# Binding a Mixed-Charge Groove on Uroporphyrinogen-III Synthase

## The site and the starting design

The target is uroporphyrinogen-III synthase from Prochlorococcus, an enzyme of tetrapyrrole biosynthesis. Its chosen site poses a mixed problem: greasy side chains lie among acidic and basic ones, so a binder must bury hydrophobic surface while pairing charges of both signs. The binder is an 81-residue minibinder with a long acidic tail. All structures here, and every gain, loss or tie, are computed estimates, not measurements.

Target sequence: MITSEFSLKQKNMIITRSKDKISDIKKLFTNEGAQIFDFPAIEVGYPDDFNPLDDALSEINDFHWIIFSSSNGIKFVDERLRNFNTSLKECSKKIKIAVVGEKTSLTLIELGIEADFVPPEFVAESLIENFPISGYGLRVLLPRVQTGGRNLIADQFRNSGSRVVEVAAYETRCPASIPKETINVITKRKVDAMLFSSGKTVSNSSFLLEKEFGKEWLTFLDDAKLLTIGPQTSKICEKFFGRVDGEAVKYTFEGLLDAAIDIFS

Starting binder sequence: MDKYIKNKENRQLLQLLMYALRKAELPESYKFILEFMKSRVENGKMDEEALKEAKEFLRFLIDRGYLPDDDDDDDDDDDDE

Predicted starting complex, target first:
Amino acid sequence: MITSEFSLKQKNMIITRSKDKISDIKKLFTNEGAQIFDFPAIEVGYPDDFNPLDDALSEINDFHWIIFSSSNGIKFVDERLRNFNTSLKECSKKIKIAVVGEKTSLTLIELGIEADFVPPEFVAESLIENFPISGYGLRVLLPRVQTGGRNLIADQFRNSGSRVVEVAAYETRCPASIPKETINVITKRKVDAMLFSSGKTVSNSSFLLEKEFGKEWLTFLDDAKLLTIGPQTSKICEKFFGRVDGEAVKYTFEGLLDAAIDIFS
Amino acid sequence: MDKYIKNKENRQLLQLLMYALRKAELPESYKFILEFMKSRVENGKMDEEALKEAKEFLRFLIDRGYLPDDDDDDDDDDDDE
Repeated sequence: MITSEFSLKQKNMIITRSKDKISDIKKLFTNEGAQIFDFPAIEVGYPDDFNPLDDALSEINDFHWIIFSSSNGIKFVDERLRNFNTSLKECSKKIKIAVVGEKTSLTLIELGIEADFVPPEFVAESLIENFPISGYGLRVLLPRVQTGGRNLIADQFRNSGSRVVEVAAYETRCPASIPKETINVITKRKVDAMLFSSGKTVSNSSFLLEKEFGKEWLTFLDDAKLLTIGPQTSKICEKFFGRVDGEAVKYTFEGLLDAAIDIFS
Repeated sequence: MDKYIKNKENRQLLQLLMYALRKAELPESYKFILEFMKSRVENGKMDEEALKEAKEFLRFLIDRGYLPDDDDDDDDDDDDE
């Protein structure tokens, strides 16, 4: 019996995750012999107009609570506070902080800031049900993504009698272009697989591909296996790419690796 | 003595570790690591290096998809949108 050391040897694979997260995931696949081509499909930045955020932050001590449901909200608020010669940590001495979400909670811990409230479940409903005081008469600052997002937290606090100020603190965007090395492998029709980790990576990737290669963009991927991390991503991939060739059983990057190894075995 | 970090920041970390153990579908090796980290927090045995390791492991779990990434979810999967 001959044992292969590299299950993905000589496979040219595209990863569509955001740029800041791709390096650890790249190693997961290169350890199996794959050659990885980066395709950052999500870019996080300032909102189009950050004056409303700055206006709210200039009066941050007038709020009783600031509530974060995203780690990006924390990062961008903290960065803008530096323009007022302060920090979220300094402001936390006077304003109370609530966080919802695993990454959001970890981000606050990494800044050395103790949240005043973390709900027992990391969902908006748990925050609302378990909030330590009545919302009546509270002034609440709610930093959020500029486009999209959900209104549940804001609506519930307003229904409880709170004055809620929602401000765009960041935006997620499609990057401007595909990296040159990745364009080259697609042009040569040498992509063996393209990996998607969210619906947004799918839709943004299709937009970038059409922008670069024109109406016939999909034909450059005829020989590629389209692999998705889970069923929600697969739905979007069917919509924008017209097919899914494999789907991870476990909705992790290790599950995506296993799907890749399986499809090329 | 002073090598162990006192309790307040450890409360939020403990809550996150317990949440991960309760909710995530984890390989047994990862569960063991989290249980070990949880035990260190509960017994007051978190020094600065152990705290750094716990933060890094939780970040790793998020990055690999074992824990939700609050920022990577598509905005507004609501069918009304």

In the starting model, binder helices 1 and 3 cover target Leu106 and Ile109, while the tail runs past target Lys103. Each trial applies its swaps together to the incumbent, the best design so far.

## The two helices and the start of the tail

Trial 1 combines arginine 59 to tryptophan, aspartate 70 to glutamine and aspartate 71 to methionine. Arg59 forms a salt bridge with target Glu110 and lies against Leu106. Asp70 hydrogen-bonds to target Thr104 and nearby backbone; Asp71 bonds to Ser71 and pairs with Lys103. Interface prediction for the trio: likely worse than the incumbent, which stays. Trp59 keeps a hydrogen bond to Glu110, but Gln70 makes only slight contact, and Met71 moves to target Val100 and Val123 as the pose shifts. Losing two negative charges near Lys103 may contribute.

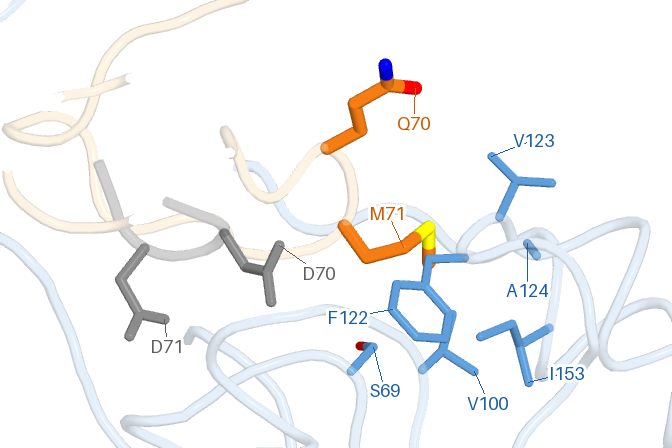
Aspartate 71 to methionine and aspartate 70 to glutamine near target Ser69, Val100, Phe122, Val123, Ala124 and Ile153, with the old binder laid onto the new pose; old side chains are gray, new ones orange and target residues blue. Dashes in these pictures mark polar contacts in a single prediction; only those that persist from model to model count as bonds in the text.

Trial 2 combines leucine 16 to isoleucine, tyrosine 66 to glutamine and proline 68 to tyrosine. Leu16 rests against target Glu102, Leu106 and Phe122; Tyr66 contacts Thr252 and hydrogen-bonds to Glu254; Pro68 sits on Glu102. Modelled in complex with the target, the variant is seemingly a much weaker binder, so the incumbent stays. Ile16 loses Glu102 and Phe122 but gains Ser105, Gln66 keeps its listed contacts, and Tyr68 only grazes Glu102 and Lys103. These modest changes do not fully explain so large a predicted loss.

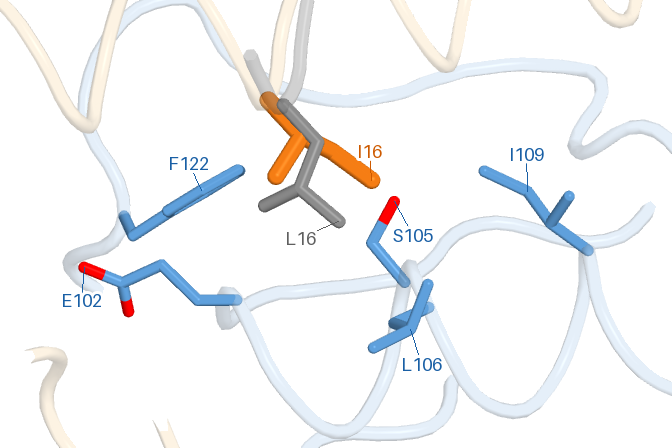
Leucine 16 to isoleucine near target Glu102, Ser105, Leu106, Ile109 and Phe122.

Trial 3 combines leucine 13 to aspartate, glutamine 15 to phenylalanine and arginine 64 to leucine. Leu13 skims target Ile109. Gln15 touches Val118 and hydrogen-bonds to the backbone of Pro119. Arg64 pairs with Glu254 and lies on Leu28. Built from the incumbent, this variant is predicted to be by far the weaker binder, and it is set aside. No reliable pose emerges, so new contacts cannot be read. A charged Asp13 beside hydrophobic Ile109 is one plausible cost.

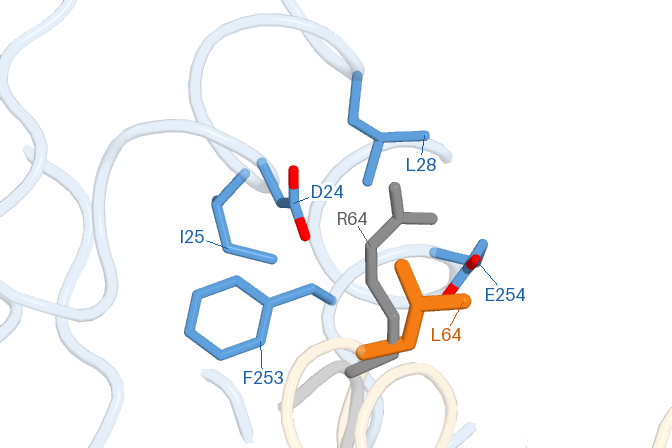
Arginine 64 to leucine near target Asp24, Ile25, Leu28, Phe253 and Glu254, with the variant laid onto the earlier design's pose.

Trial 4 combines leucine 13 to valine, tyrosine 30 to serine and leucine 58 to asparagine. Leu13 again skims target Ile109, Tyr30 lightly meets Glu254, and Leu58 rests on Leu106. Carrying these swaps, the binder is, by prediction, severely impaired in binding; the incumbent stays. The model again gives no dependable placement. Polar Asn58 probably suits greasy Leu106 poorly, though the trial does not isolate it.

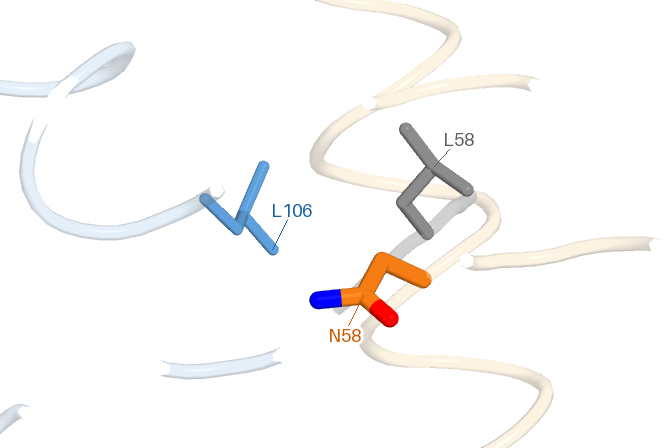
Leucine 58 to asparagine near target Leu106, with the variant laid onto the earlier design's pose.

Trial 5 combines arginine 11 to histidine, phenylalanine 60 to leucine and aspartate 71 to asparagine. Arg11 and Phe60 make only marginal contact, with target Glu114 and Glu254 respectively, whereas Asp71 holds its bonds to Ser71, Asn72 and Lys103. With these swaps included, the binder is expected to track the incumbent closely, and the incumbent is kept. His11 and Leu60 have no lasting contact, and Asn71 only brushes Ser70. Tyr30 gains a hydrogen bond to Glu254, but the contacts do not clearly explain why losing so much at position 71 costs nothing.

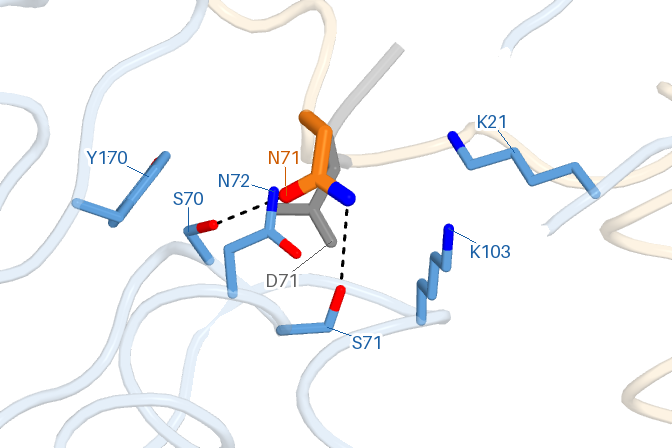
Aspartate 71 to asparagine near target Lys21, Ser70, Ser71, Asn72, Lys103 and Tyr170.

Trial 6 combines glutamine 12 to lysine, leucine 58 to valine and aspartate 70 to glutamate. Gln12 hydrogen-bonds to target Ser105 and the backbone of Ala115, Leu58 covers Leu106, and Asp70 bonds to Thr104 and neighbouring backbone. Regarding this trio on the binder: it is predicted to bind the target far more loosely, and the incumbent remains. The interface cannot be placed with confidence. Smaller Val58 may cover Leu106 less well, but the swaps cannot be separated.

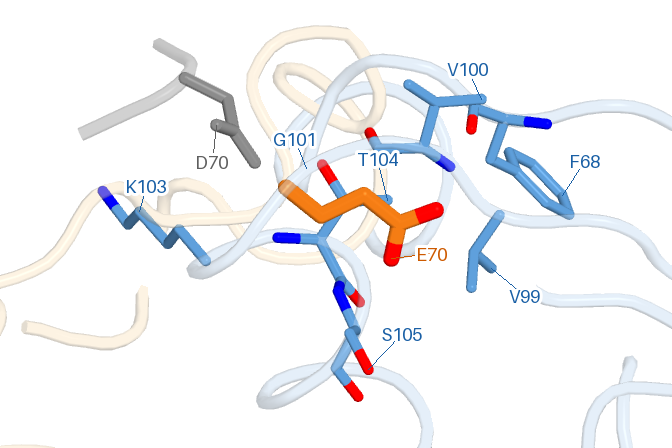
Aspartate 70 to glutamate near target Phe68, Val99, Val100, Gly101, Lys103, Thr104 and Ser105, with the variant laid onto the earlier design's pose.

## The loop after helix 3 and the middle of helix 1

Trial 7 combines tyrosine 66 to serine, proline 68 to lysine and aspartate 69 to glutamate. Tyr66 bonds to target Glu254, Pro68 contacts Glu102, and Asp69 forms salt bridges with Lys21 and Lys103. Interface prediction for the trio: likely far worse than the incumbent, which stands. Ser66 and Lys68 make only glancing contacts. Glu69 bonds to the backbone of Lys103 and Thr104 but loses both salt bridges, and the pose shifts. Small Ser66 cannot replace the aromatic surface of tyrosine, a likely part of the loss.

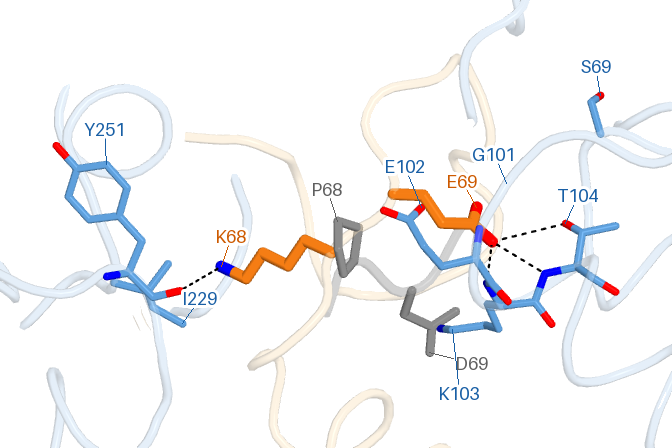
Aspartate 69 to glutamate and proline 68 to lysine near target Ser69, Gly101, Glu102, Lys103, Thr104, Ile229 and Tyr251, with the old binder laid onto the new pose.

Trial 8 combines glutamine 15 to isoleucine, aspartate 63 to tyrosine and aspartate 76 to serine. Gln15 contacts target Val118 and the backbone of Pro119; Asp63 hydrogen-bonds to Arg17 through its own backbone; Asp76 just reaches Gly149. Modelled with the target, the variant is seemingly a weaker binder, so the incumbent holds. Tyr63 now covers Lys21, but Ile15 and Ser76 make no steady contact. Isoleucine's side chain cannot make the hydrogen bond to Pro119, which may matter.

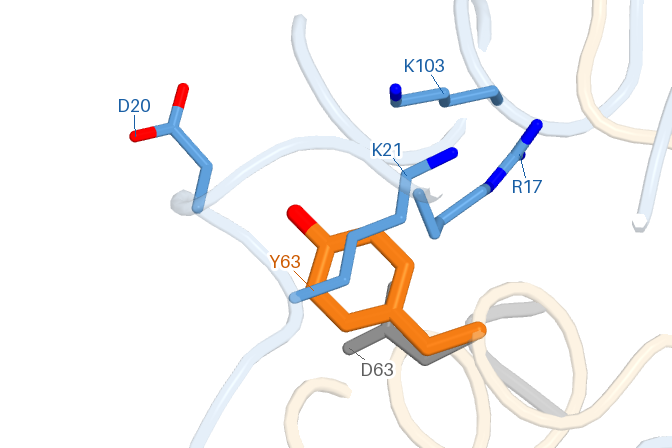
Aspartate 63 to tyrosine near target Arg17, Asp20, Lys21 and Lys103.

Trial 9 combines glutamine 15 to valine, arginine 59 to glutamate and proline 68 to lysine. The old residues meet target Val118 and Pro119, Glu110 and Leu106, and Glu102, in that order. Built from the incumbent, this is predicted to be much the weaker binder, and it is dropped. No trustworthy pose results. Glu59 would face Glu110 with like charge where arginine forms a salt bridge, a plausible source of strain.

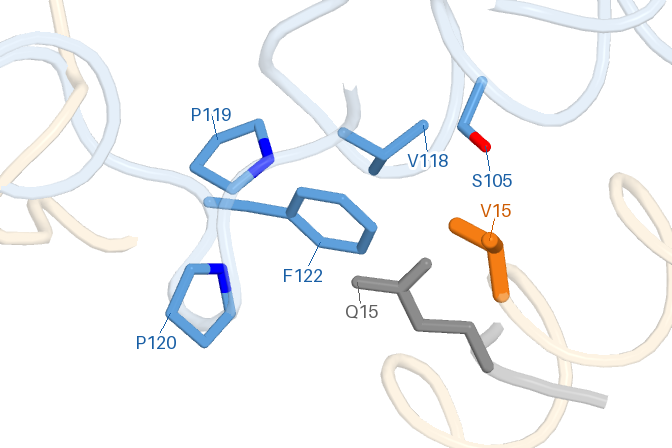
Glutamine 15 to valine near target Ser105, Val118, Pro119, Pro120 and Phe122, with the variant laid onto the earlier design's pose.

## The Glu114 edge, the 25 loop and helix 3

Trial 10 combines glutamine 12 to threonine, glutamate 25 to tyrosine and aspartate 76 to glutamate. Gln12 bonds to target Ser105 and the backbone of Ala115; Glu25 touches nothing steadily; Asp76 just reaches Gly149. Carrying these swaps, the binder is, by prediction, improved in binding, and it becomes the new incumbent. Thr12 hydrogen-bonds to Glu114 through both backbone and side chain, while Tyr25 covers Lys250, Tyr251 and Thr252. Glu76 has no steady contact. The added aromatic surface at position 25 probably helps, although the trial does not isolate it.

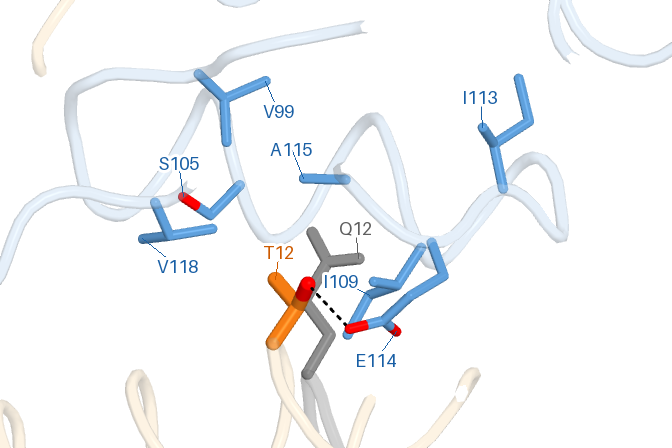
Glutamine 12 to threonine near target Val99, Ser105, Ile109, Ile113, Glu114, Ala115 and Val118.

Trial 11 combines glutamate 9 to arginine, lysine 23 to arginine and aspartate 71 to phenylalanine. Glu9 lightly meets target Glu114, Lys23 pairs with Glu102, and Asp71 bonds to Ser71 and Asn72 and pairs with Lys103. With these swaps included, the binder is expected to underperform the incumbent by a wide margin; the incumbent stays. Arg9 and Arg23 make slight contacts, and Phe71 shifts to Val100, Val123 and Ala124 in an altered pose. Phenylalanine cannot answer the charge of Lys103, a likely cost.

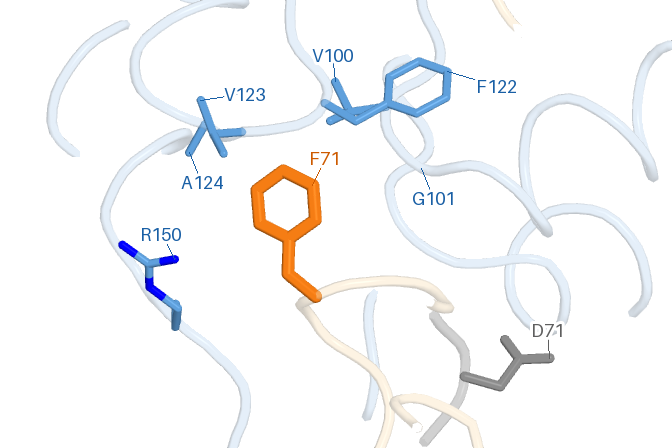
Aspartate 71 to phenylalanine near target Val100, Gly101, Phe122, Val123, Ala124 and Arg150, with the old binder laid onto the new pose.

Trial 12 combines lysine 8 to histidine, lysine 55 to arginine and phenylalanine 60 to serine. Lys8 grazes target Glu114. Lys55 lies along Leu106, Ile109 and Glu110 and hydrogen-bonds to the backbone of Ile109. Phe60 lightly meets Asp24 and Glu254. Regarding this trio: it is predicted to bind the target far more loosely, and the incumbent is kept. Without a dependable pose, the contacts offer no explanation.

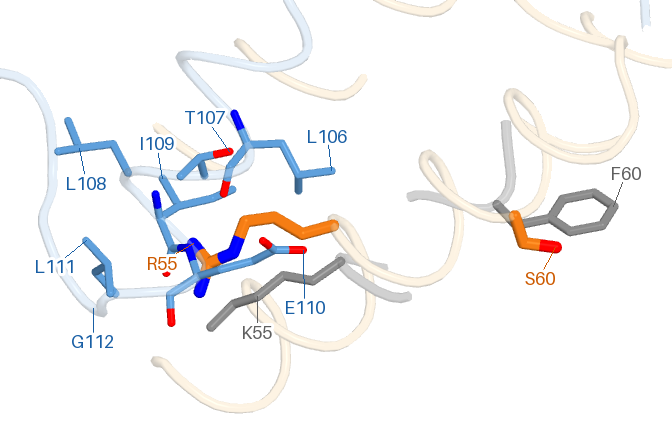
Lysine 55 to arginine and phenylalanine 60 to serine near target Leu106, Thr107, Leu108, Ile109, Glu110, Leu111 and Gly112, with the variant laid onto the earlier design's pose.

Trial 13 combines tyrosine 25 to asparagine, lysine 55 to asparagine and aspartate 69 to glutamate. Tyr25 covers target Lys250 to Thr252, Lys55 spans Leu106 to Glu110, and Asp69 pairs with Arg17, Lys21 and Lys103. Interface prediction for the trio: likely far worse than the incumbent, which stays. Asn25 loses steady contact, Asn55 reaches only Glu110, and Glu69 just grazes Arg17 as the pose shifts. Shorter, uncharged Asn55 is a poor stand-in for lysine beside Glu110, which may contribute.

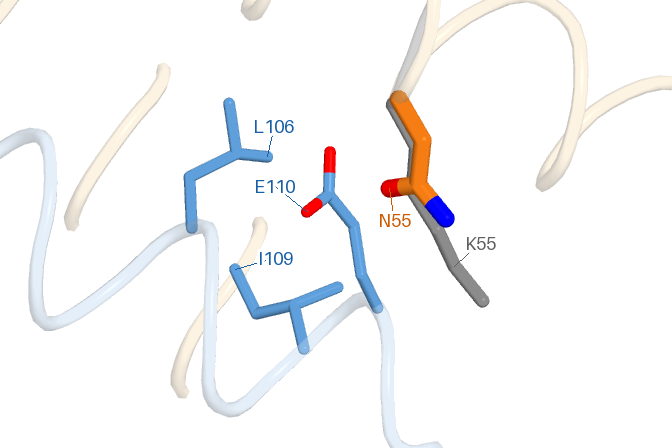
Lysine 55 to asparagine near target Leu106, Ile109 and Glu110.

Trial 14 combines arginine 11 to aspartate, lysine 55 to arginine and aspartate 69 to lysine. Arg11 pairs with target Glu114 and bonds to the backbone of Ala115; Lys55 and Asp69 hold the contacts just described. Modelled with the target, the variant is seemingly a much weaker binder, and the incumbent is unchanged. Asp11 keeps only a backbone hydrogen bond to Glu114, Arg55 retains its packing but not its bond to Ile109, and Lys69 has no steady contact. Two reversed charges, each now matching its former partner, likely explain part of the loss.

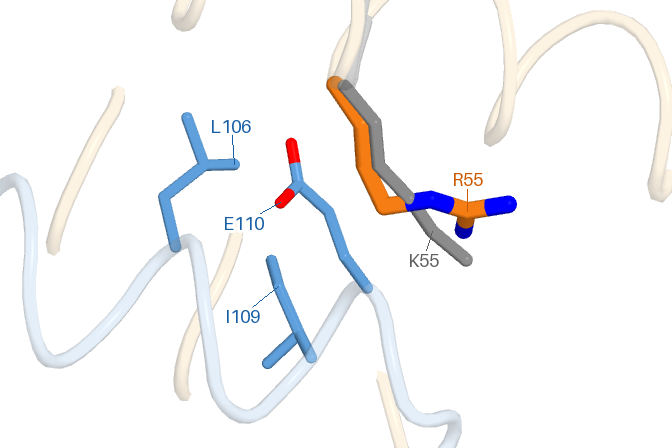
Lysine 55 to arginine near target Leu106, Ile109 and Glu110.

## The far tail and the helix edges

Trial 15 combines aspartate 74 to asparagine, aspartate 75 to glutamate and glutamate 76 to glutamine. Asp74 brushes target Val145, Gly149 and Tyr170, Asp75 pairs with Lys200, and Glu76 is free. Built from the incumbent, the variant is predicted to be neither stronger nor weaker, so the incumbent stays. Glu75 now contacts Ile229 and Tyr251 and hydrogen-bonds to Thr233, while Asn74 and Gln76 make no steady contact. The lost salt bridges of Asp75 to Lys200 and Arg11 to Glu114 may offset that gain.

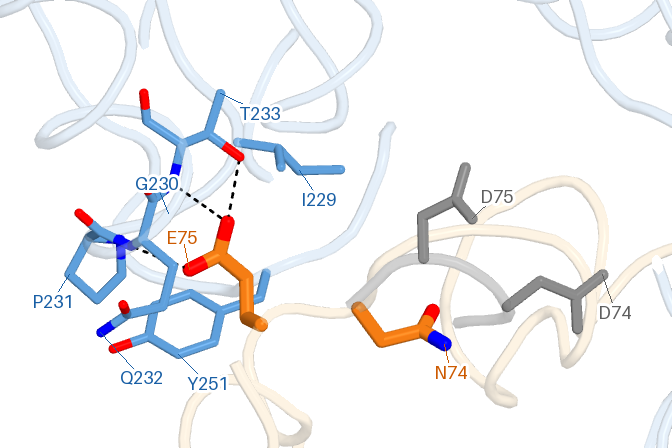
Aspartate 75 to glutamate and aspartate 74 to asparagine near target Ile229, Gly230, Pro231, Gln232, Thr233 and Tyr251, with the old binder laid onto the new pose.

Trial 16 combines glutamine 15 to arginine, arginine 64 to methionine and aspartate 75 to proline. Gln15 contacts target Val118 and the backbone of Pro119, Arg64 pairs with Asp24 and Glu254, and Asp75 pairs with Lys200. Carrying these swaps, the binder is, by prediction, improved in binding, and it becomes the new incumbent. Arg15 keeps Val118, Pro75 barely reaches Gln232, and Met64 covers Asp24, Ile25, Leu28 and Glu254. Methionine's hydrophobic side chain plausibly suits Ile25 and Leu28, though its share of the gain is unknown.

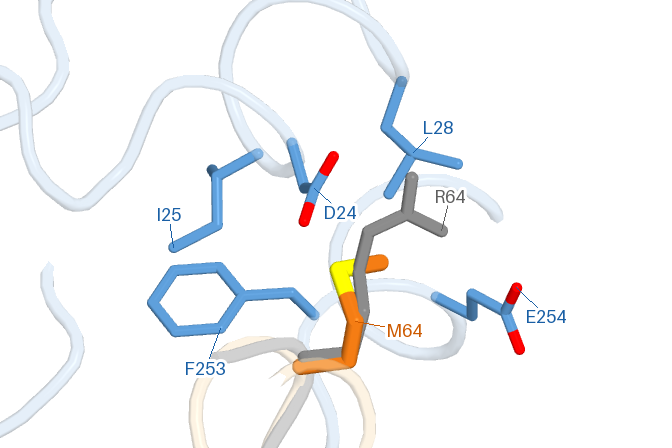
Arginine 64 to methionine near target Asp24, Ile25, Leu28, Phe253 and Glu254.

Trial 17 combines glutamate 9 to isoleucine, aspartate 73 to proline and aspartate 78 to proline. Glu9 only grazes target Glu114, and the two aspartates have no steady contact. With these swaps included, the binder is expected to track the incumbent closely, and the incumbent is kept. Ile9 reaches Ile109 and Ile113, Pro73 meets Lys200, and Pro78 meets Tyr251. Arg11, however, loses its listed contacts with Glu114 and Ala115, which may cancel the gains.

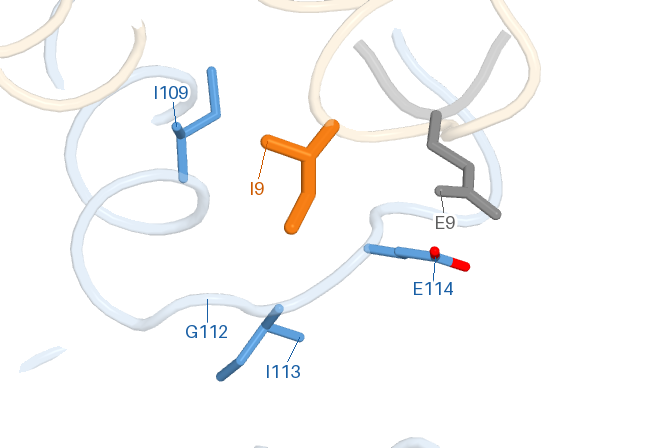
Glutamate 9 to isoleucine near target Ile109, Gly112, Ile113 and Glu114, with the old binder laid onto the new pose.

## The final design

The overall best is the design from trial 16, which also carries the swaps of trial 10. It is predicted to bind far better than the start.

Final binder sequence: MDKYIKNKENRTLLRLLMYALRKAYLPESYKFILEFMKSRVENGKMDEEALKEAKEFLRFLIDMGYLPDDDDDDPEDDDDE

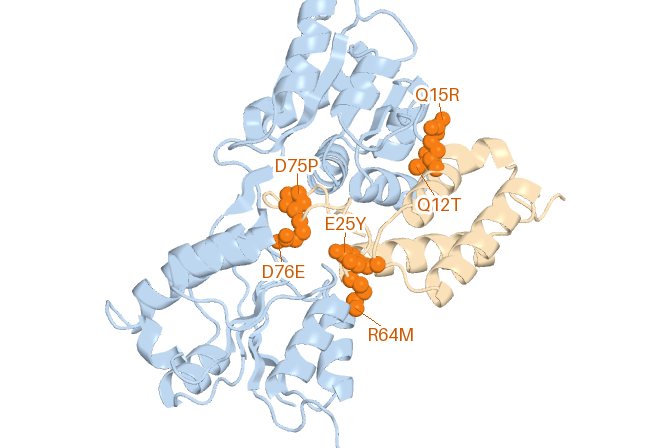
The whole final complex, with the target pale blue, the binder pale orange and the side chains that differ from the start shown as orange spheres.

## What this target wants from a binder

Every trial combines three swaps, so these lessons are what the predictions favor, not proven single effects.

The core calls for hydrophobic side chains: leucine at binder positions 16 and 58, facing target Leu106, and at 13, near Ile109. Every trial replacing one of them fares far worse. Around them, Arg59 and Lys55 answer target Glu110. No substitute tried at either is in a better design, and even arginine for lysine at 55 appears only in large losses.

Near target Lys103, the tail favors acidic residues. Swaps at Asp69 and Asp70 all sit in losing trials, including glutamate, so charge alone may not suffice. At position 71, asparagine is tolerated in company, while methionine and phenylalanine accompany losses.

At the edges, the gains come with Thr12 by Glu114, Tyr25 over Lys250 to Thr252, Arg15 by Val118 and Met64 over Ile25 and Leu28. Tyr66 and Pro68 are best left alone on this evidence. Positions 73 to 78 look more permissive.

The main things to avoid are polar or charged residues against Leu106 and Ile109, acidic residues facing Glu110 or Glu114, and the loss of acidic groups beside Lys103.